Scientist: The target is a bacterial thioredoxin-dependent peroxiredoxin: MLNQKIREVIAQFRRELPPELSALIEQGAGEISALDISERALGAGAIAPVFSLANQNGQPRTLADYLARGPVVLTFYRGIWCPYCNLQIHEYAQRLDEIRSAGAQLVALSPEKPQAMEIYLANGVDESLLAGAPENVPFDILHDERNAVARAFGLVFTLPESHRRLLSMLKVDVVAANGDDSFAFPDPATYVIAPNGVIAWAFVPNNYRRRAEVEHIIKAVHGLVA

The starting nanobody, numbered sequentially along its chain, is: QVQLVESGGGLVQAGGSLRLSCAASGFVFRSHFMHWYRQAPGKEREWVAAIGGGGGRGHYADSVKGRFTISRDNAKNTVYLQMNSLKPEDTAVYYCNVKDPKKILGGEQYWGQGTQVTVSA

Predicted starting complex, target first:
Amino acid sequence: MLNQKIREVIAQFRRELPPELSALIEQGAGEISALDISERALGAGAIAPVFSLANQNGQPRTLADYLARGPVVLTFYRGIWCPYCNLQIHEYAQRLDEIRSAGAQLVALSPEKPQAMEIYLANGVDESLLAGAPENVPFDILHDERNAVARAFGLVFTLPESHRRLLSMLKVDVVAANGDDSFAFPDPATYVIAPNGVIAWAFVPNNYRRRAEVEHIIKAVHGLVA
Amino acid sequence: QVQLVESGGGLVQAGGSLRLSCAASGFVFRSHFMHWYRQAPGKEREWVAAIGGGGGRGHYADSVKGRFTISRDNAKNTVYLQMNSLKPEDTAVYYCNVKDPKKILGGEQYWGQGTQVTVSA
């Protein structure tokens, strides 16, 4: 299960990271949780905001084009520097056939430029963060420039100072990689959107170290009236 | 300890090609990103390319993308930089680099001695 793998990584970090880094992680996790993003984000019953964005290959994609092929699983993620995002994307890639067999298309949104990996490497990032970064992802990753779509879903928050310091110490240049100096990021929410454009199911964690399980996504897709 | 030894530099005319090699020792080579950097006279050292331990796709600075190809041979503990369509602007000392594999923060970088590439007009 994905969240069990995430809990194992959390436990490993608590054992192995320098106390200063661990303290910054936990302080910011508490501050993010206190924002109560789940209370203001779009939920089940809302109409999904439309979008037209480029995928990782520069090809334009619209929500309408996806919905013409069936329900859409739409997941927001913070970036390739985030180990929990990388675990999630790998899990979804491995289980993509299950999601597609249920009748849904999977698409991910991120504020990162398509060249984020090169930007991070050029700027001397702590490469231990990138070891799990997905390469050749078998579904579309759309560039949500300046978090415009995430903001329309009510998912955007400003990264707390503790996490900005953490990223600085790890040389994660999100300003360059996102082309945006606001430190705005999406909550790592996952939505199931029915073909009529209505959100049928939403997972909006206040704890950014939790992610939607494929089993729950598939159950939500199966719950749709064809 | 960690040792990186570059070779393959030289003088070449614009439009020509060179292949650089970097022999690595003193660490578990296949577990780490390997990098090429370069430093032109009077300029700061700049990142050129990187490749992950598994030998997947190469990553490149915009200035060299499409002209340079990074690769690695994990059996020989060697990373390569194939440089095609060379320009006078590519003239620099080229360095092989690996980040300290045992630290999450503030780890040392290890550098080779460098190999000179000179591209004449």

All structures and binding outcomes here are predictions from modeled complexes, not measurements.

What does the first trial, Phe33→Asn in the binder's CDR1, do?

Colleague: Predicted affinity decreases sharply. Phe33 lies against the target's helical Leu121 and Glu127, whereas Asn only grazes Leu130 and Ala131. Binder Arg57 and His59 also lose their polar links to target Glu118, though Lys65 gains one. A small amide probably cannot replace the ring's broad surface.

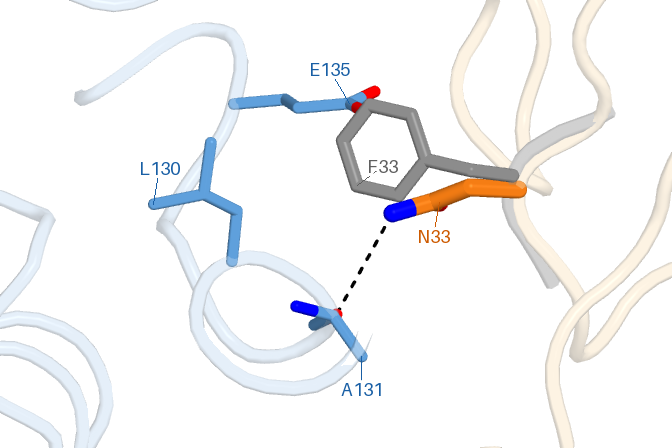
Phe33→Asn near target Leu130, Ala131 and Glu135, with the old side chain gray, the new one orange and target residues blue. In every panel, a dashed line is a polar contact in that particular model; the text follows the consensus of the predictions, so the two can differ.

Scientist: And Ile104→Lys, in CDR3?

Colleague: The predicted effect is positive, and this becomes the incumbent. Ile104 touches target Leu17, while Lys finds no lasting partner, so the contacts leave the gain unexplained.

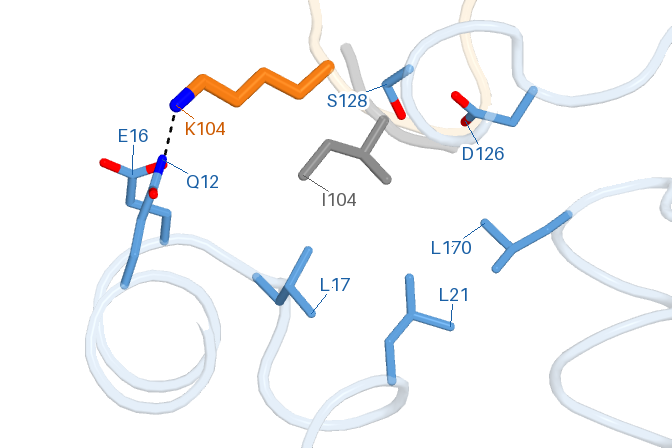
Ile104→Lys near target Glu16, Leu17 and Asp126.

Scientist: What about His59→Val in CDR2?

Colleague: That variant is far less likely to bind, by the model, and has no reliable placement. His59 rests on target Met117, Glu118 and Leu121 and hydrogen-bonds to Glu118. Valine is shorter and its side chain cannot make that bond, which may explain the loss.

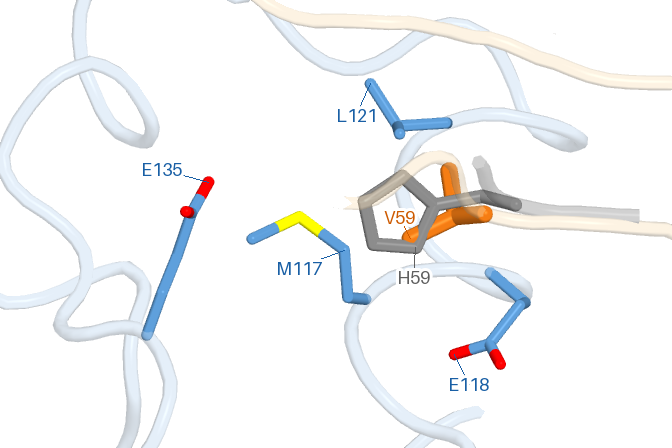
His59→Val beside target Met117, Glu118 and Leu121.

Scientist: How does Leu105→Arg in CDR3 fare?

Colleague: The predicted effect is strongly negative, with no convincing complex. Leu105 nestles against the target's Pro18 and Leu21, a nonpolar patch that presumably accommodates a charge poorly.

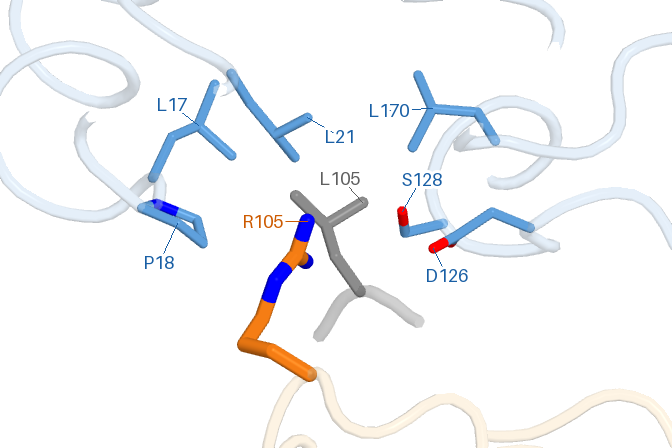
Leu105→Arg near target Leu17, Pro18 and Leu21.

Scientist: Suppose we take Arg57→Gln in CDR2.

Colleague: Predicted affinity decreases greatly. The salt bridge to target Glu118 disappears, the binder shifts, and Gln57 makes a backbone hydrogen bond with target Glu135. In this design, the charge pair seems to help hold the orientation.

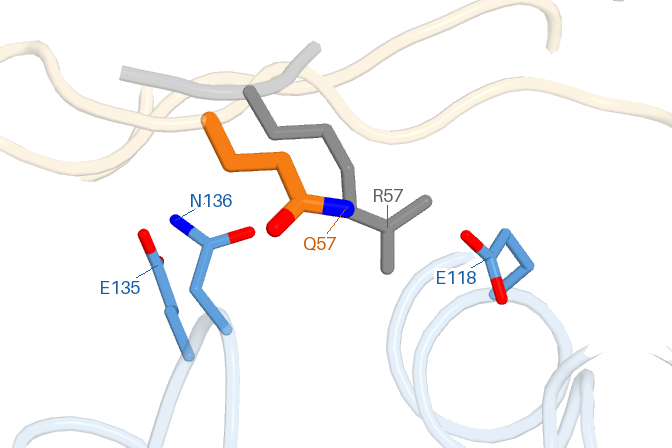
Arg57→Gln with target Glu118, Glu135 and Asn136.

Scientist: What happens with Gly106→Pro in CDR3?

Colleague: The predicted effect is roughly neutral, so the incumbent stays. Neither residue keeps hold of the target, and neighboring Leu105 slips off target Leu21. The loop apparently tolerates a stiffer backbone without profiting from it.

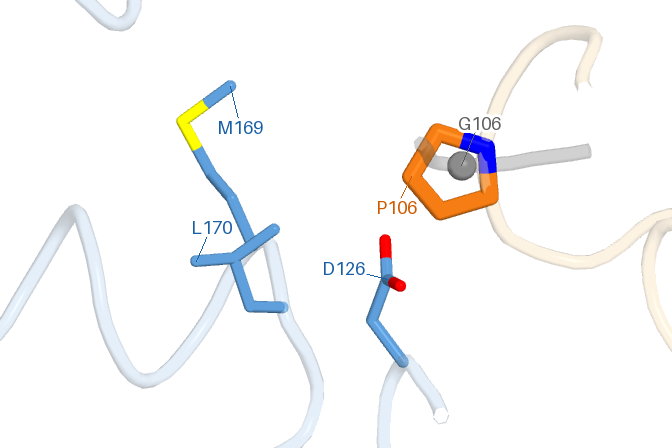
Gly106→Pro near target Asp126, Met169 and Leu170.

Scientist: And Phe33→Val?

Colleague: By the model, it is much less likely to bind, and its position on the target is uncertain. In the incumbent, Phe33 covers target Leu121, Glu127 and Leu130. Valine keeps the nonpolar character, so size or shape probably matters too.

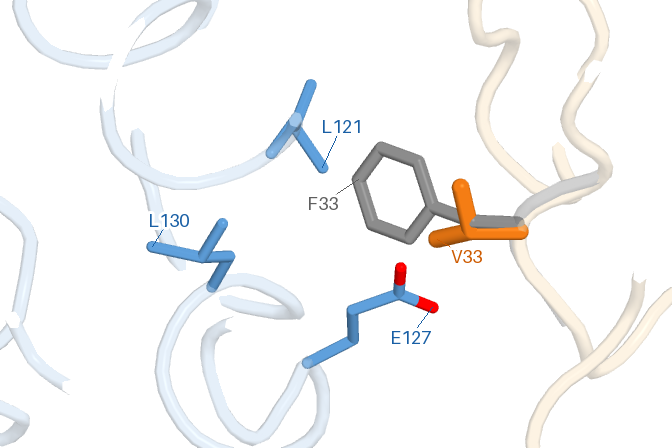
Phe33→Val beside target Leu121, Glu127 and Leu130.

Scientist: What does Gly52→Arg in CDR2 give?

Colleague: Predicted affinity increases, and the mutation is carried forward. Glycine has no stable contact. Arginine reaches the target, hydrogen-bonding to the backbone of Ala131 and Ala133 and lying against Glu135 in a salt bridge. Its long, positive side chain appears well matched to backbone carbonyls beside an acid.

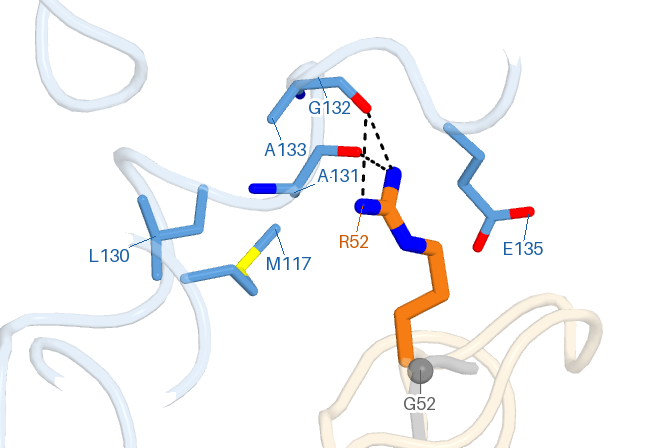
Gly52→Arg with target Ala131, Ala133 and Glu135.

Scientist: How about Phe33→Thr, Arg57→Glu, Lys99→Ser and Leu105→Phe together, across the CDRs?

Colleague: The predicted effect is negative. Thr33 hydrogen-bonds to target Glu127 but gives up the ring's contacts with Leu121 and Leu130. Position 57 by now only brushes target Glu135, and position 99 Glu127, before and after mutation. Phe105 trades target Leu21 and Met169 for Phe13, Leu17, Ser128, Leu129 and Leu170. Losing Phe33 is a plausible cause, but the trial cannot separate the mutations.

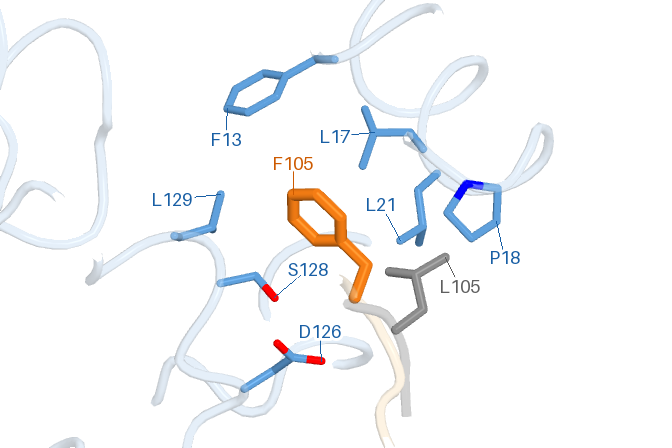
Leu105→Phe among target Phe13, Leu17, Ser128 and Leu129.

Scientist: What if we make Arg52→Ser?

Colleague: Predicted affinity decreases. Serine still hydrogen-bonds to target Glu135, but the salt bridge and the bonds to Ala131 and Ala133 are gone. That suggests arginine's reach and charge both count.

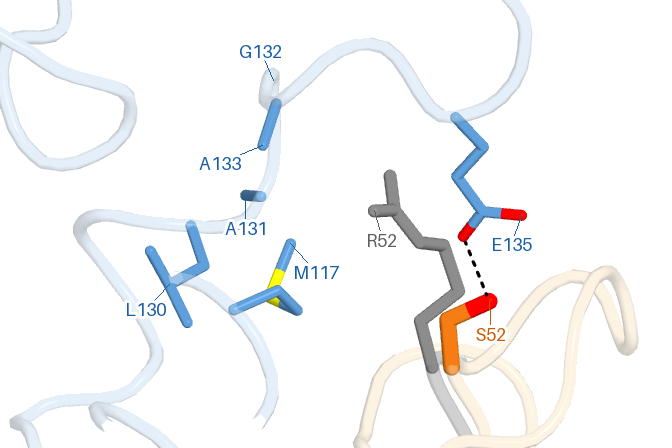
Arg52→Ser near target Ala131, Ala133 and Glu135.

Scientist: And Gly55→Glu, Gly56→Leu and Arg57→Asn in CDR2, with Leu105→Tyr?

Colleague: Predicted affinity hardly changes, and none is kept. The original CDR2 residues only skim target Glu135. Glu55 now brings a like charge against it, while Leu56 and Asn57 have no firm partners. Tyr105 leaves target Leu21 and Met169 for Leu17, Pro18, Asp126, Ser128 and Leu170, and binder Asp100 ends up close to Asp126. Wider packing and charge repulsion may cancel out.

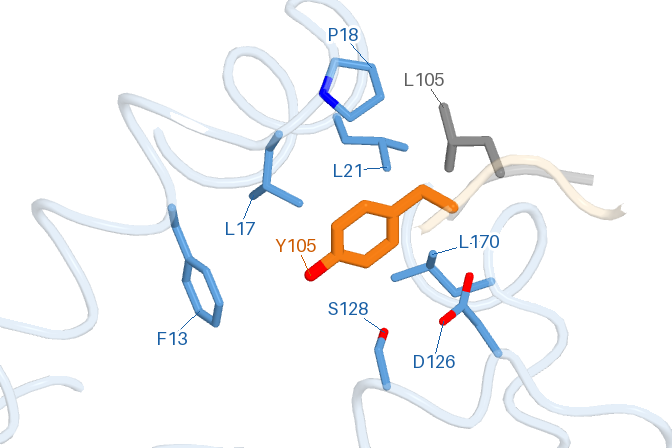
Leu105→Tyr near target Leu17, Pro18, Asp126, Ser128 and Leu170.

Scientist: What comes of Phe33→Arg along with Ala50→Val, Gly56→Asp and Arg57→Tyr in CDR2?

Colleague: The predicted effect is heavily negative, and the model finds no dependable arrangement. Beforehand, Ala50 just reaches target Leu121, and Gly56 and Arg57 just reach Glu135, so Phe33 has the most to lose. Putting a charge against target Leu121 and Leu130 could be responsible, though no mutation is isolated.

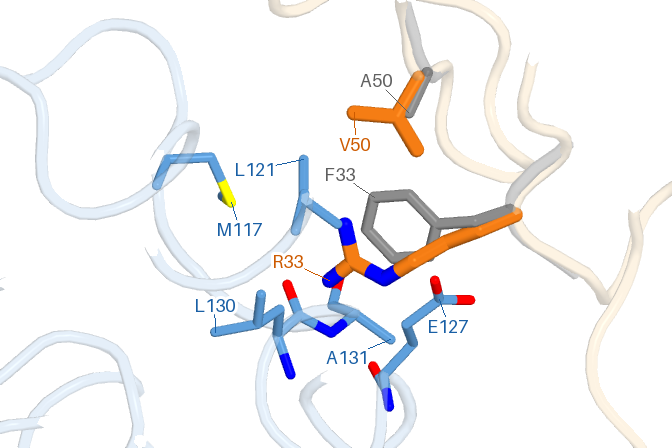
Phe33→Arg and Ala50→Val near target Leu121, Glu127 and Leu130.

Scientist: How does His35→Arg in CDR1 do?

Colleague: It is less likely to bind, by the model. His35 presses on target Glu127 and hydrogen-bonds to it. Arginine makes a salt bridge instead, and binder Lys99 gains one with target Asp126, but Phe33 comes off target Leu121 and Leu105 off Leu21. The longer side chain may disturb more than its charge repays.

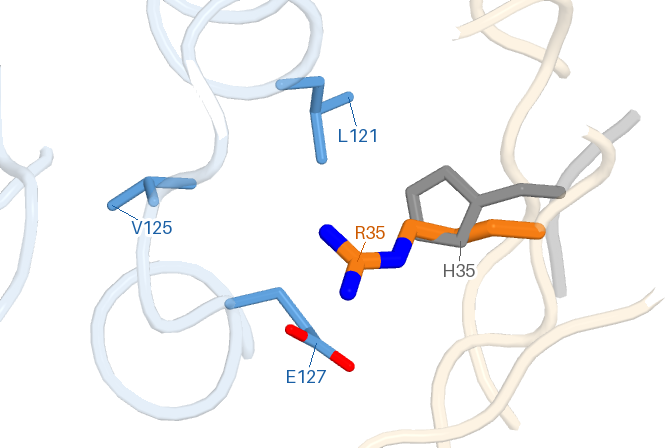
His35→Arg with target Leu121, Val125 and Glu127.

Scientist: What about combining Phe33→Trp, Arg57→Tyr, Leu105→Phe and Gly106→Leu?

Colleague: Predicted affinity increases, giving a new incumbent. Trp33 keeps the contacts with target Leu121, Glu127 and Leu130, and Tyr57 settles onto the loop residues Glu135 and Asn136, where arginine hardly engaged. Phe105 spreads over target Phe13, Leu17, Pro18, Leu21, Ser128 and Leu170, with a backbone hydrogen bond to Ser128. Leu106 takes over Met169, shares Leu21 and makes a backbone hydrogen bond with Asp126.

Elsewhere, binder Lys104 gains a salt bridge to target Glu16, and His59 a hydrogen bond to Glu135. Fuller coverage of the nonpolar patch probably helps, but this trial credits only the set.

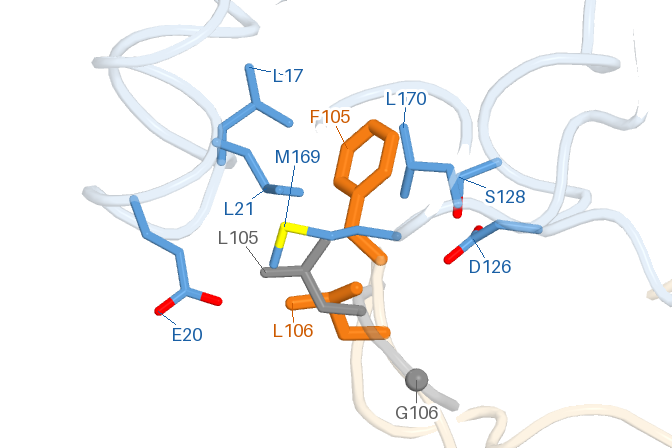
Leu105→Phe and Gly106→Leu beside target Leu17, Leu21, Asp126, Ser128, Met169 and Leu170.

Scientist: And Lys99→Gly in CDR3?

Colleague: The predicted effect is about neutral, so lysine stays. It hydrogen-bonds to the backbone of target Gly124 and Val125 and leans on Glu127, which glycine scarcely meets. Those bonds may add little, or a new one from binder Arg52 to the backbone of target Leu130 may compensate.

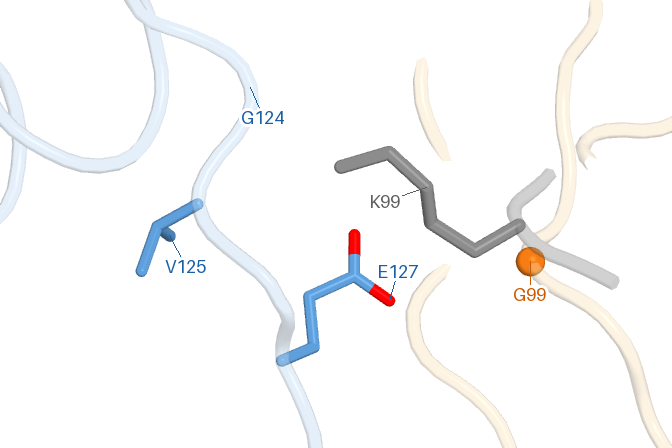
Lys99→Gly near target Gly124, Val125 and Glu127.

Scientist: What does Phe105→Leu do?

Colleague: Predicted affinity decreases. Leucine retains target Leu17, Leu21 and Leu170 and touches Asp126, but loses Phe13, Pro18 and Ser128. Binder Lys104 also lets go of target Glu16, and Trp33 of Leu130. This mutation isolates Phe105 as a contributor in this design, probably because its ring fills the patch better.

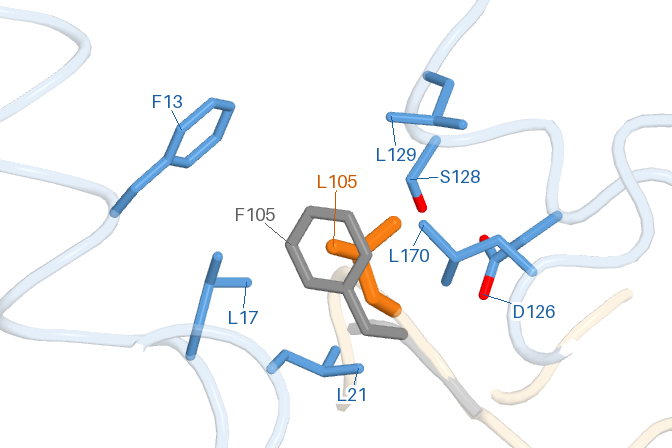
Phe105→Leu among target Phe13, Leu17, Leu21, Ser128 and Leu170.

Scientist: Which design comes out best overall?

Colleague: The one carrying Phe33→Trp, Gly52→Arg, Arg57→Tyr, Ile104→Lys, Leu105→Phe and Gly106→Leu. It is far more likely to bind than the start, by the model, and its interface is confidently predicted.

Its sequence is: QVQLVESGGGLVQAGGSLRLSCAASGFVFRSHWMHWYRQAPGKEREWVAAIRGGGGYGHYADSVKGRFTISRDNAKNTVYLQMNSLKPEDTAVYYCNVKDPKKKFLGEQYWGQGTQVTVSA

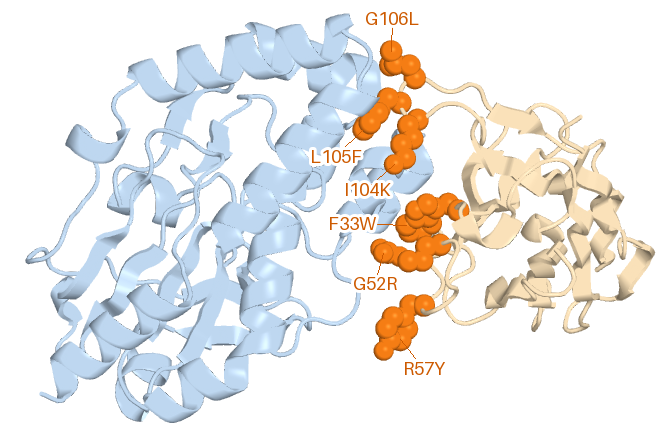
The final complex, with the target pale blue, the binder pale orange and side chains that differ from the start as orange spheres.

Scientist: So what does this target want from a binder?

Colleague: The predictions favor covering two largely nonpolar patches. Around target Leu121 and Leu130, they favor a large aromatic at binder position 33, flanked by Ala50 and by framework Trp47, which is never varied here. Around target Leu17, Leu21, Met169 and Leu170, they favor Phe105, with Leu106 alongside, though that leucine is never tested alone.

For the target's acids, they favor the binder's compact His35 at Glu127, His59 at Glu118, and a long, positive Arg52 reaching Glu135 and the nearby backbone. Lys104 is preferred to isoleucine and eventually pairs with target Glu16. Position 57 depends on context: arginine matters while it bridges to target Glu118, but tyrosine fits in the final design. Lys99 appears dispensable.

They disfavor small residues at 33, arginine at 105, valine at 59 and serine at 52. They also disfavor arginine at 35, where a new salt bridge comes at the expense of neighboring packing.